Designing a minibinder for a Maritalea cyclic nucleotide-binding domain-containing protein

The target is a cyclic nucleotide-binding domain-containing protein from Maritalea.

Target sequence: MALEKMIEVLGQVSFFQNFSQDQIKLVAFVSDFRHVQQGDLLVQEGDVAEGAFILVSGRLAVEHKGGTHHDSVIEDAGALIGDMALLAATPRAASMRALTECEVVFVPRTHFKKLIQTYPELGEMMSSHIRQSLSNYVGNLTSIRAKLKSG

Starting binder sequence: MSARRRALIERMRVLVEKRSEVIFRLFALIEYIKTLPPGSPRRRELMAELESLRAQIADLYDEFASVQ

Predicted complex (target, then binder):
Amino acid sequence: MALEKMIEVLGQVSFFQNFSQDQIKLVAFVSDFRHVQQGDLLVQEGDVAEGAFILVSGRLAVEHKGGTHHDSVIEDAGALIGDMALLAATPRAASMRALTECEVVFVPRTHFKKLIQTYPELGEMMSSHIRQSLSNYVGNLTSIRAKLKSG
Amino acid sequence: MSARRRALIERMRVLVEKRSEVIFRLFALIEYIKTLPPGSPRRRELMAELESLRAQIADLYDEFASVQ
């Protein structure tokens, strides 16, 4: 029952769209559901990330230290939060606060790393994800730079 | 095969760590630039530093994409 629900949830996440059903089952086996009450933090900026989260339901506010109040909101079911935390123990770049009651899935880095060590195709998929993510990020920075320059 | 796979995983880990260091500097710099008057000499100086950090991230992408 709980494992079947986890497999269903993970199968609908775009990050896992190229994963086989067997690979989804392996990720599901090492992942946990978590509940976050309205007003509570899911993650705090500066904390060492131990894994990634997937939003199942609810709304999360992204909060940067020194930034504007509620810089953005994550509300799409299946959104992957902290994908790079699956690869490295880096500090969380922002805090995330539940604007509503939220359900999330936690995918622990240590177990995920074992999967990519065991299954070469997962390593290649992660490599492709990183390339796309960096390309998108460079584009976003170009836009931010243009806004700051004109203003 | 195992050595190649381990090397790929290590390359990804190192890349993520380097990206993380640059991102924190970027966010801090962007917020500081916003506090300065548009067109001021100090703001222009810091815009050059922002471009340098953007270029560092672009170089990380190019480096990673060129090695399989």

All structures and changes in binding described here are predicted, not measured.

In round 1, what does V16I/F64Y do to the starting binder?

Prediction: Computed binding goes down sharply. Binder V16 originally rests against target M84, L87 and A88, and binder F64 against target S127, I130 and R131. The variant cannot be placed reliably, so its contacts are unknown. Either site may lack room for a larger residue. The starting design remains the parent sequence, on which the next mutations are made.

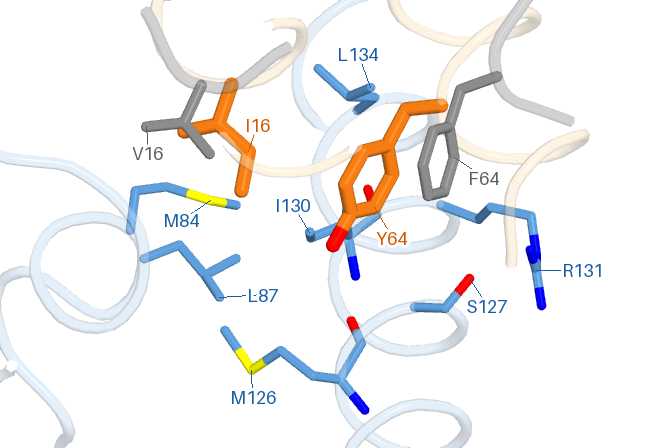
V16I/F64Y overlaid on the starting pose near target M84, L87, I130 and R131, with old side chains gray, new ones orange and target residues blue. In every panel, a dashed line is a polar contact in that particular model; the text follows the consensus of the predictions, so the two can differ.

How does R5G/Y61I, one mutation in each binder helix, fare in round 2?

Prediction: The variant is expected to be a much stronger binder and becomes the parent sequence. Binder G5 gives up arginine's hydrogen bond to the target Q117 backbone, while I61 keeps tyrosine's contacts with target R131 and L134 but not S135. Smaller side chains may let the helices settle better, as binder I9 now reaches target K113 and binder R19 reaches target M84.

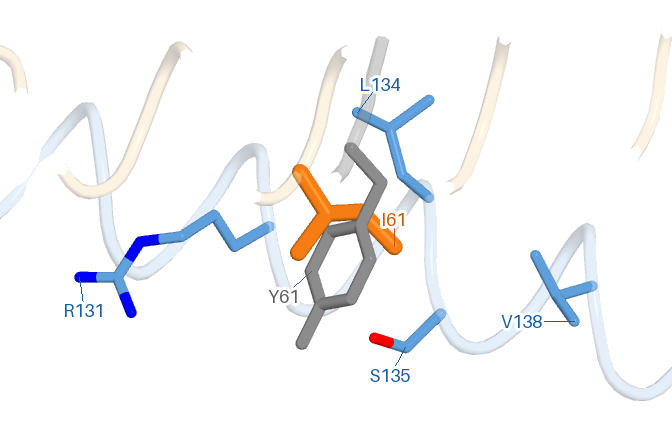
Y61I beside target R131, L134 and S135.

What follows when round 3 places two glutamates in the second helix, L50E/F64E?

Prediction: The pair is expected to reduce affinity greatly and is dropped. In the parent sequence, L50 lies against target R145, and F64 against target I130, R131 and L134. No dependable bound arrangement emerges for the variant. Burying charge in place of nonpolar side chains is a likely cost.

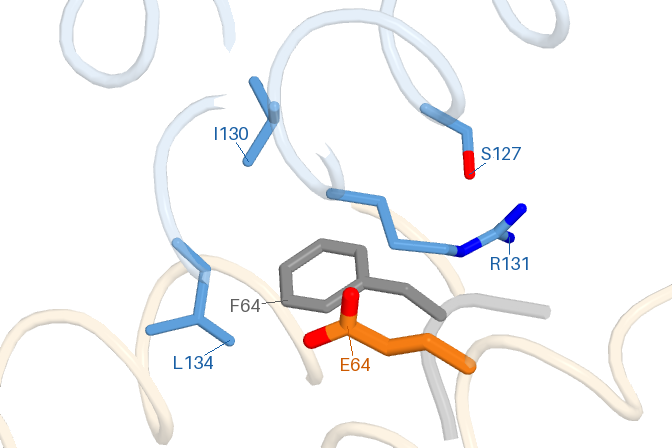
F64E among target S127, I130, R131 and L134.

Round 4 tries M1P/R19H/S20N. What happens?

Prediction: Computed binding falls steeply, so the parent sequence stays. Binder P1 meets target Q117, H19 still touches target M84 and L134, and N20 hydrogen-bonds to the target P91 backbone. Elsewhere, binder R54 loses a hydrogen bond to target T142. These mixed changes do not clearly explain the drop.

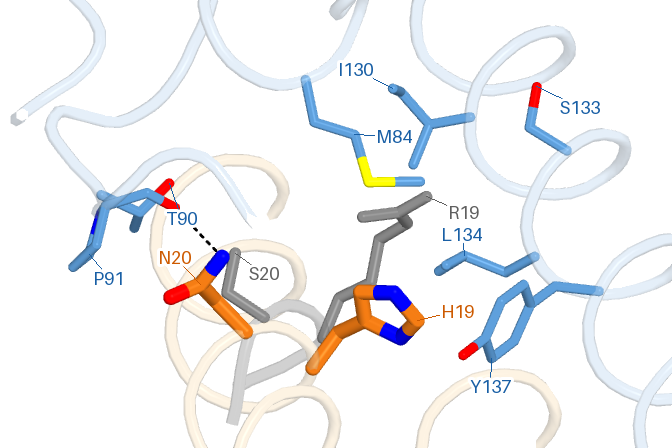
R19H/S20N near target M84, T90, P91 and L134.

What does M47R/I61Y/F64Y do to the second helix in round 5?

Prediction: It is predicted to diminish binding severely and is discarded. The variant has no trustworthy pose. It puts a positive charge where binder M47 meets target R145, L148 and K149, which could cause repulsion. It also reverses Y61I and repeats F64Y, so there are several suspects.

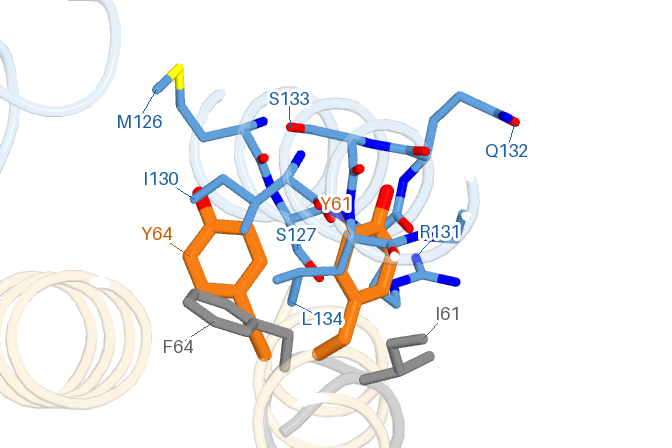
I61Y/F64Y overlaid on the earlier pose, near target S127, I130, R131 and L134.

What comes of replacing two arginines with R19Y/R43K in round 6?

Prediction: This variant is expected to be a weaker binder and is not kept. Binder Y19 retains target M84 and L134, and K43 hydrogen-bonds to the backbone of target G151 as well as L148. However, binder I30 leaves target I144 and binder I61 leaves target R131, suggesting a poorer fit elsewhere.

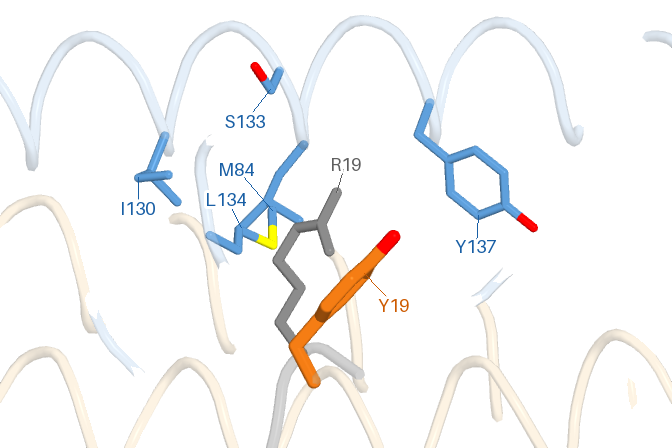
R19Y beside target M84, L134 and Y137.

How does M12L/F27K/E63Q compare with the parent sequence in round 7?

Prediction: Computed binding goes up, and all three mutations carry forward. Binder L12 keeps methionine's contacts with target L87, G123 and S127, though not M126. K27 grazes target H64 and Y137, where phenylalanine had no lasting contact, and binder position 63 stays off the interface. New packing of binder I30 on target L148 and binder I57 on target Y137 may contribute.

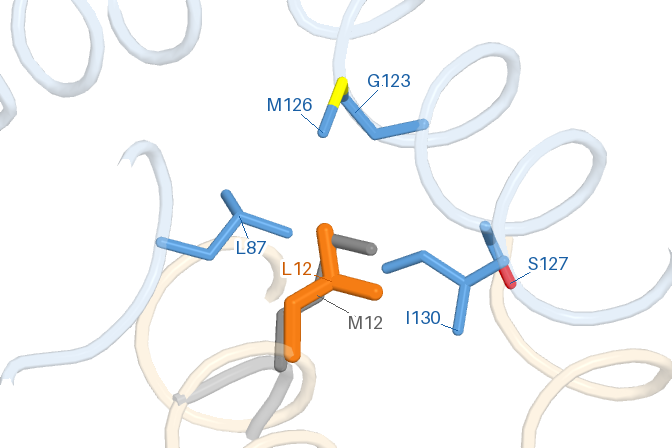
M12L near target L87, G123, M126 and S127.

In round 8, what is the effect of L12F/V16T/M47F?

Prediction: The set is expected to reduce affinity substantially and is left behind. Binder F12 adds target M126 and I130, F47 adds target R145, and T16 keeps valine's partners. Yet binder F64 and V67 both lose packing against target S127. The new rings may wedge the surfaces apart despite touching more residues themselves.

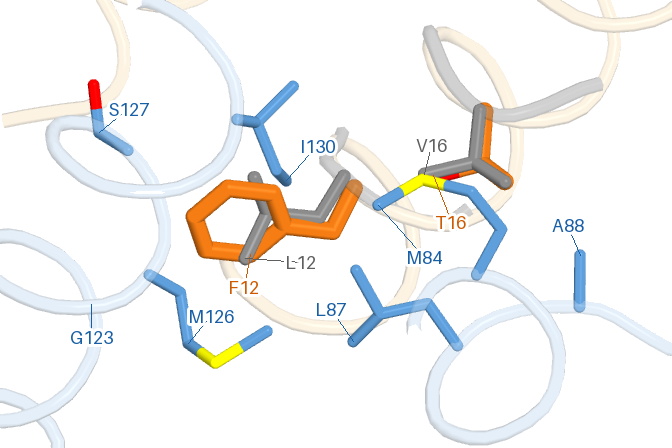
L12F/V16T among target M84, L87, M126 and I130.

What about R6N/K27L/V67S in round 9?

Prediction: Computed binding drops a long way, leaving the parent sequence in place. Binder N6 and S67 trade packing for hydrogen bonds to target Q117 and S127, respectively. Binder R19 gains a salt bridge to target D83 but leaves M84, and packing on target A88 and Y137 also suffers. Polar bonds, which compete with water, may not repay the lost packing.

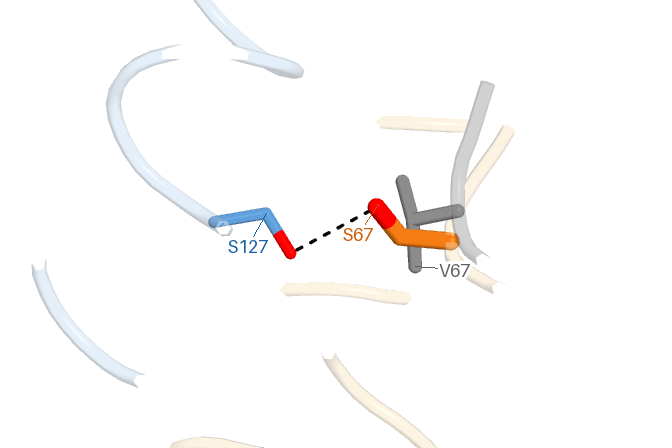
V67S next to target S127.

Round 10 alters the first helix with L8A/E17R/I23L. How does it do?

Prediction: It is expected to give a far weaker binder and is set aside. Binder L8 covers target P120 and G123, whereas A8 makes no lasting contact. R17, like the glutamate before it, only skims the target loop around A88, and L23 stays on target Y137. Shortening binder L8 is a plausible cause, but is not tested alone.

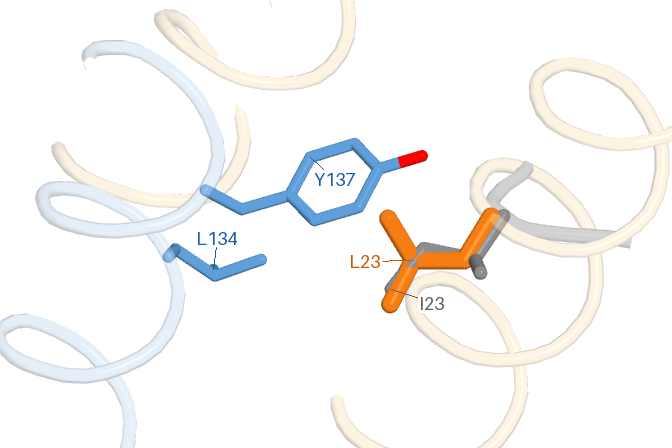
I23L beside target L134 and Y137.

Where does R19L/F64E lead in round 11?

Prediction: The pair is predicted to diminish binding greatly and is dropped. Binder L19 loses target M84. E64 hydrogen-bonds to target S127 but gives up the ring's packing on target S127, I130, R131 and L134. Together with round 3, this suggests that the largely nonpolar patch tolerates a carboxylate poorly.

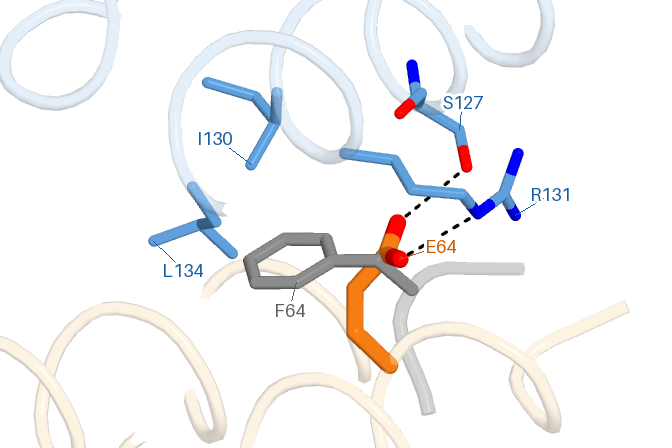
F64E with target S127, I130, R131 and L134.

What does round 12 bring with M1P/I9V/E51D?

Prediction: The combination is expected to enhance affinity and becomes the parent sequence. Binder P1 sits against target Q117, which methionine only brushed. V9 keeps target K113, I116 and Q117, while D51 preserves the salt bridge to target R145 and adds packing against it. The fit may be closer, though no single mutation can take the credit.

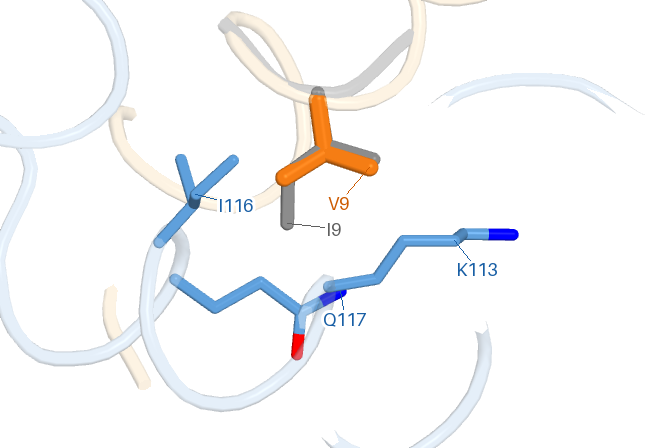
I9V facing target K113, I116 and Q117.

How does the binder respond to P1A/V16S/I30Y in round 13?

Prediction: Computed binding goes down markedly, and none of these is kept. Binder A1 and Y30 retain their predecessors' partners, but S16 holds only target L87, losing M84 and A88. Serine is probably too small and polar to fill this hydrophobic site.

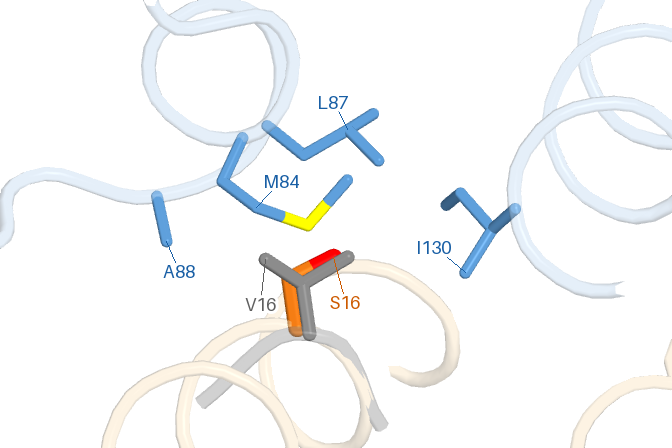
V16S near target M84, L87 and A88.

And V16T/R19S/D51N in round 14?

Prediction: Computed binding is about unchanged, and the parent sequence stands. Binder T16, branched like valine, keeps target M84, L87 and A88. S19 retains only target L134, and N51 swaps the salt bridge with target R145 for a hydrogen bond. New packing by binder R54 on target V138 and L141 may compensate. Tolerance of V16T here points toward the phenylalanines as the trouble in round 8.

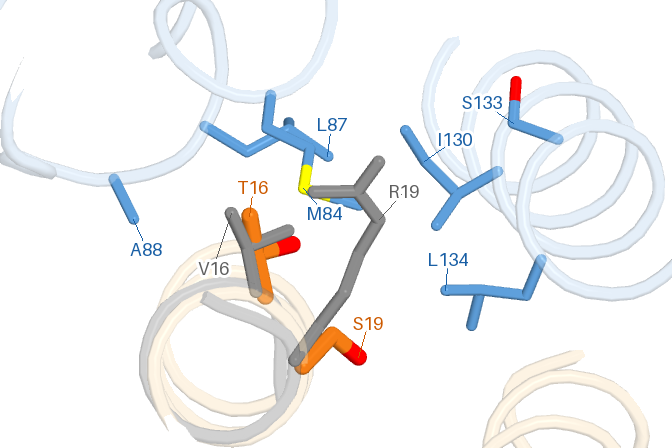
V16T/R19S among target M84, L87, A88 and L134.

What results from L8M/L12G/I33T in round 15?

Prediction: The variant is expected to be a much weaker binder and is discarded. Binder L12 nestles against target L87 and G123, whereas G12 hardly reaches the target. M8 moves off target I116 and P120, and T33 keeps target L148. Glycine at this position likely leaves a hollow and may also loosen the helix.

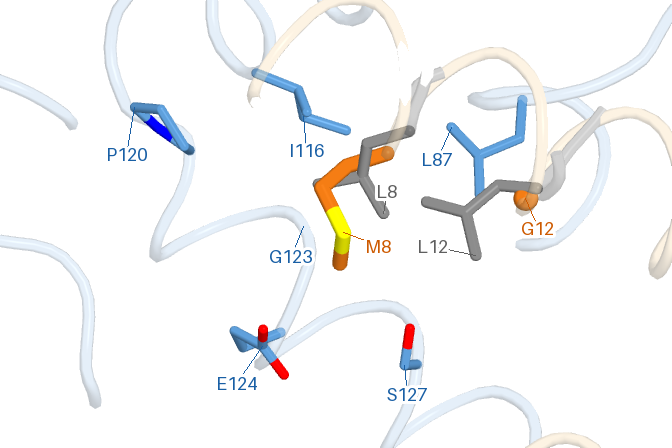
L8M/L12G near target L87, I116, P120 and G123.

Round 16 exchanges nonpolar residues in the second helix, M47I/L50M. What is the outcome?

Prediction: Expected affinity stays roughly level, so the parent sequence is retained. Binder I47 keeps target R145, L148 and K149, and M50 reaches target L141 and L148 in addition to R145. Both positions seem to accept another aliphatic side chain, but the extra contacts bring no clear predicted benefit.

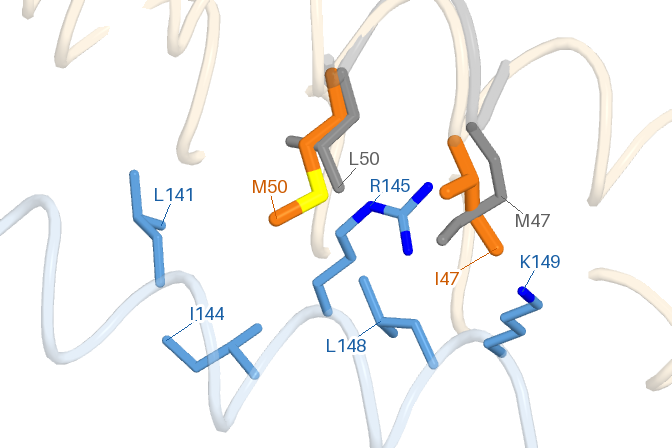
M47I/L50M beside target L141, R145, L148 and K149.

How does R19H/K34N play out in round 17?

Prediction: It is predicted to diminish binding heavily and is not adopted. Binder H19 still meets target M84 and L134, while N34 nearly loses lysine's contact with target L148. These modest shifts hardly explain the size of the drop, although R19H also features in the large predicted loss of round 4.

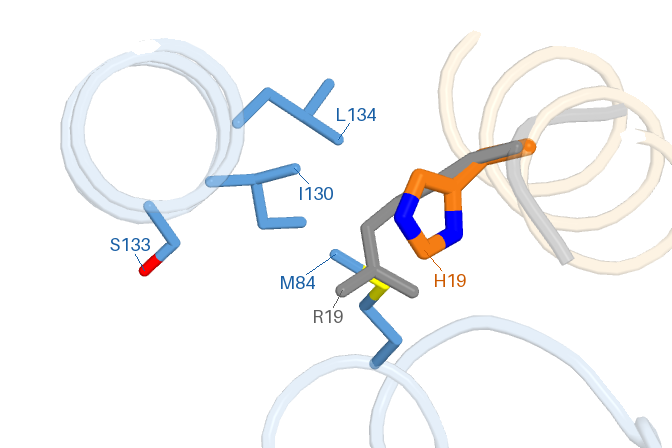
R19H near target M84, I130, S133 and L134.

What does E17L/I23V/M47I yield in round 18?

Prediction: Computed binding goes down, and the parent sequence stays. Binder L17 gains packing on target A88, V23 remains on target Y137, and I47 keeps methionine's partners, but binder L8 loses target I116. Since M47I is tolerated in round 16, the first-helix mutations are the likelier cause.

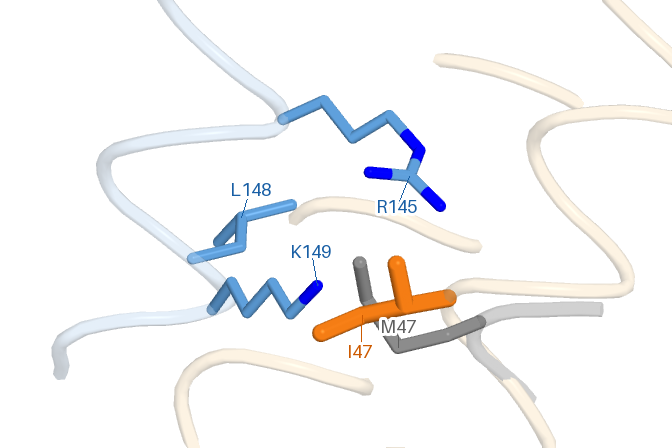
M47I against target R145, L148 and K149.

In round 19, what happens with R43S/R54E in the second helix?

Prediction: The pair is predicted to boost binding and is kept. Binder S43 preserves the hydrogen bond to the target L148 backbone. Binder R54 sits close to the like-charged target R145, whereas E54 forms a salt bridge with it and lies against target V138. Turning repulsion into attraction probably helps, though the two mutations are not tested separately.

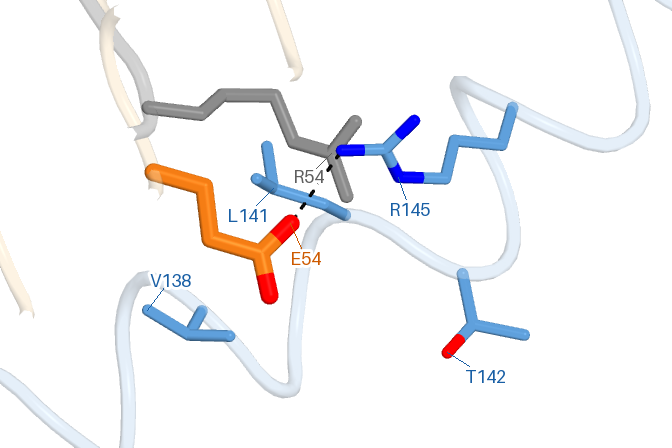
R54E near target V138, L141, T142 and R145.

The round 19 design is the best overall and is expected to bind far more strongly than the start. It carries M1P/R5G/I9V/M12L/F27K/R43S/E51D/R54E/Y61I/E63Q, and its interface is predicted with confidence.

Final binder sequence: PSARGRALVERLRVLVEKRSEVIFRLKALIEYIKTLPPGSPRSRELMAELDSLEAQIADLIDQFASVQ

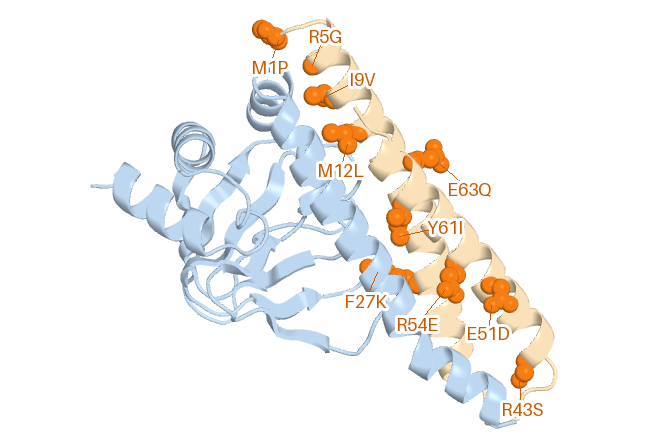
The whole final complex, with the target pale blue, the binder pale orange and side chains that differ from the start as orange spheres.

What, then, does this target want from a binder?

The predictions favor two helices presenting mostly medium-sized nonpolar side chains, though every preference is inferred from mutations made in groups. On the first helix, binder L8, V9 and L12 cover target I116, P120, G123 and L87. Binder position 16 suits a small branched residue, valine or threonine, against target M84, L87 and A88. Binder I23, L26, I30 and I33 continue the strip along target Y137, L141, I144 and L148.

On the second helix, the predictions favor binder I61 and F64 against the patch formed by target I130, R131 and L134, and aliphatic residues at binder positions 47 and 50. Acidic binder residues D51 and E54 complement target R145, and serine suffices at binder position 43 to bond to the target L148 backbone.

The predictions disfavor sets that put glutamate or tyrosine at binder position 64, glycine or phenylalanine at 12, alanine at 8, serine or isoleucine at 16, or a ring at 19, as well as positive charge near target R145. Added contacts and hydrogen bonds often fail to raise computed binding when established packing is lost elsewhere.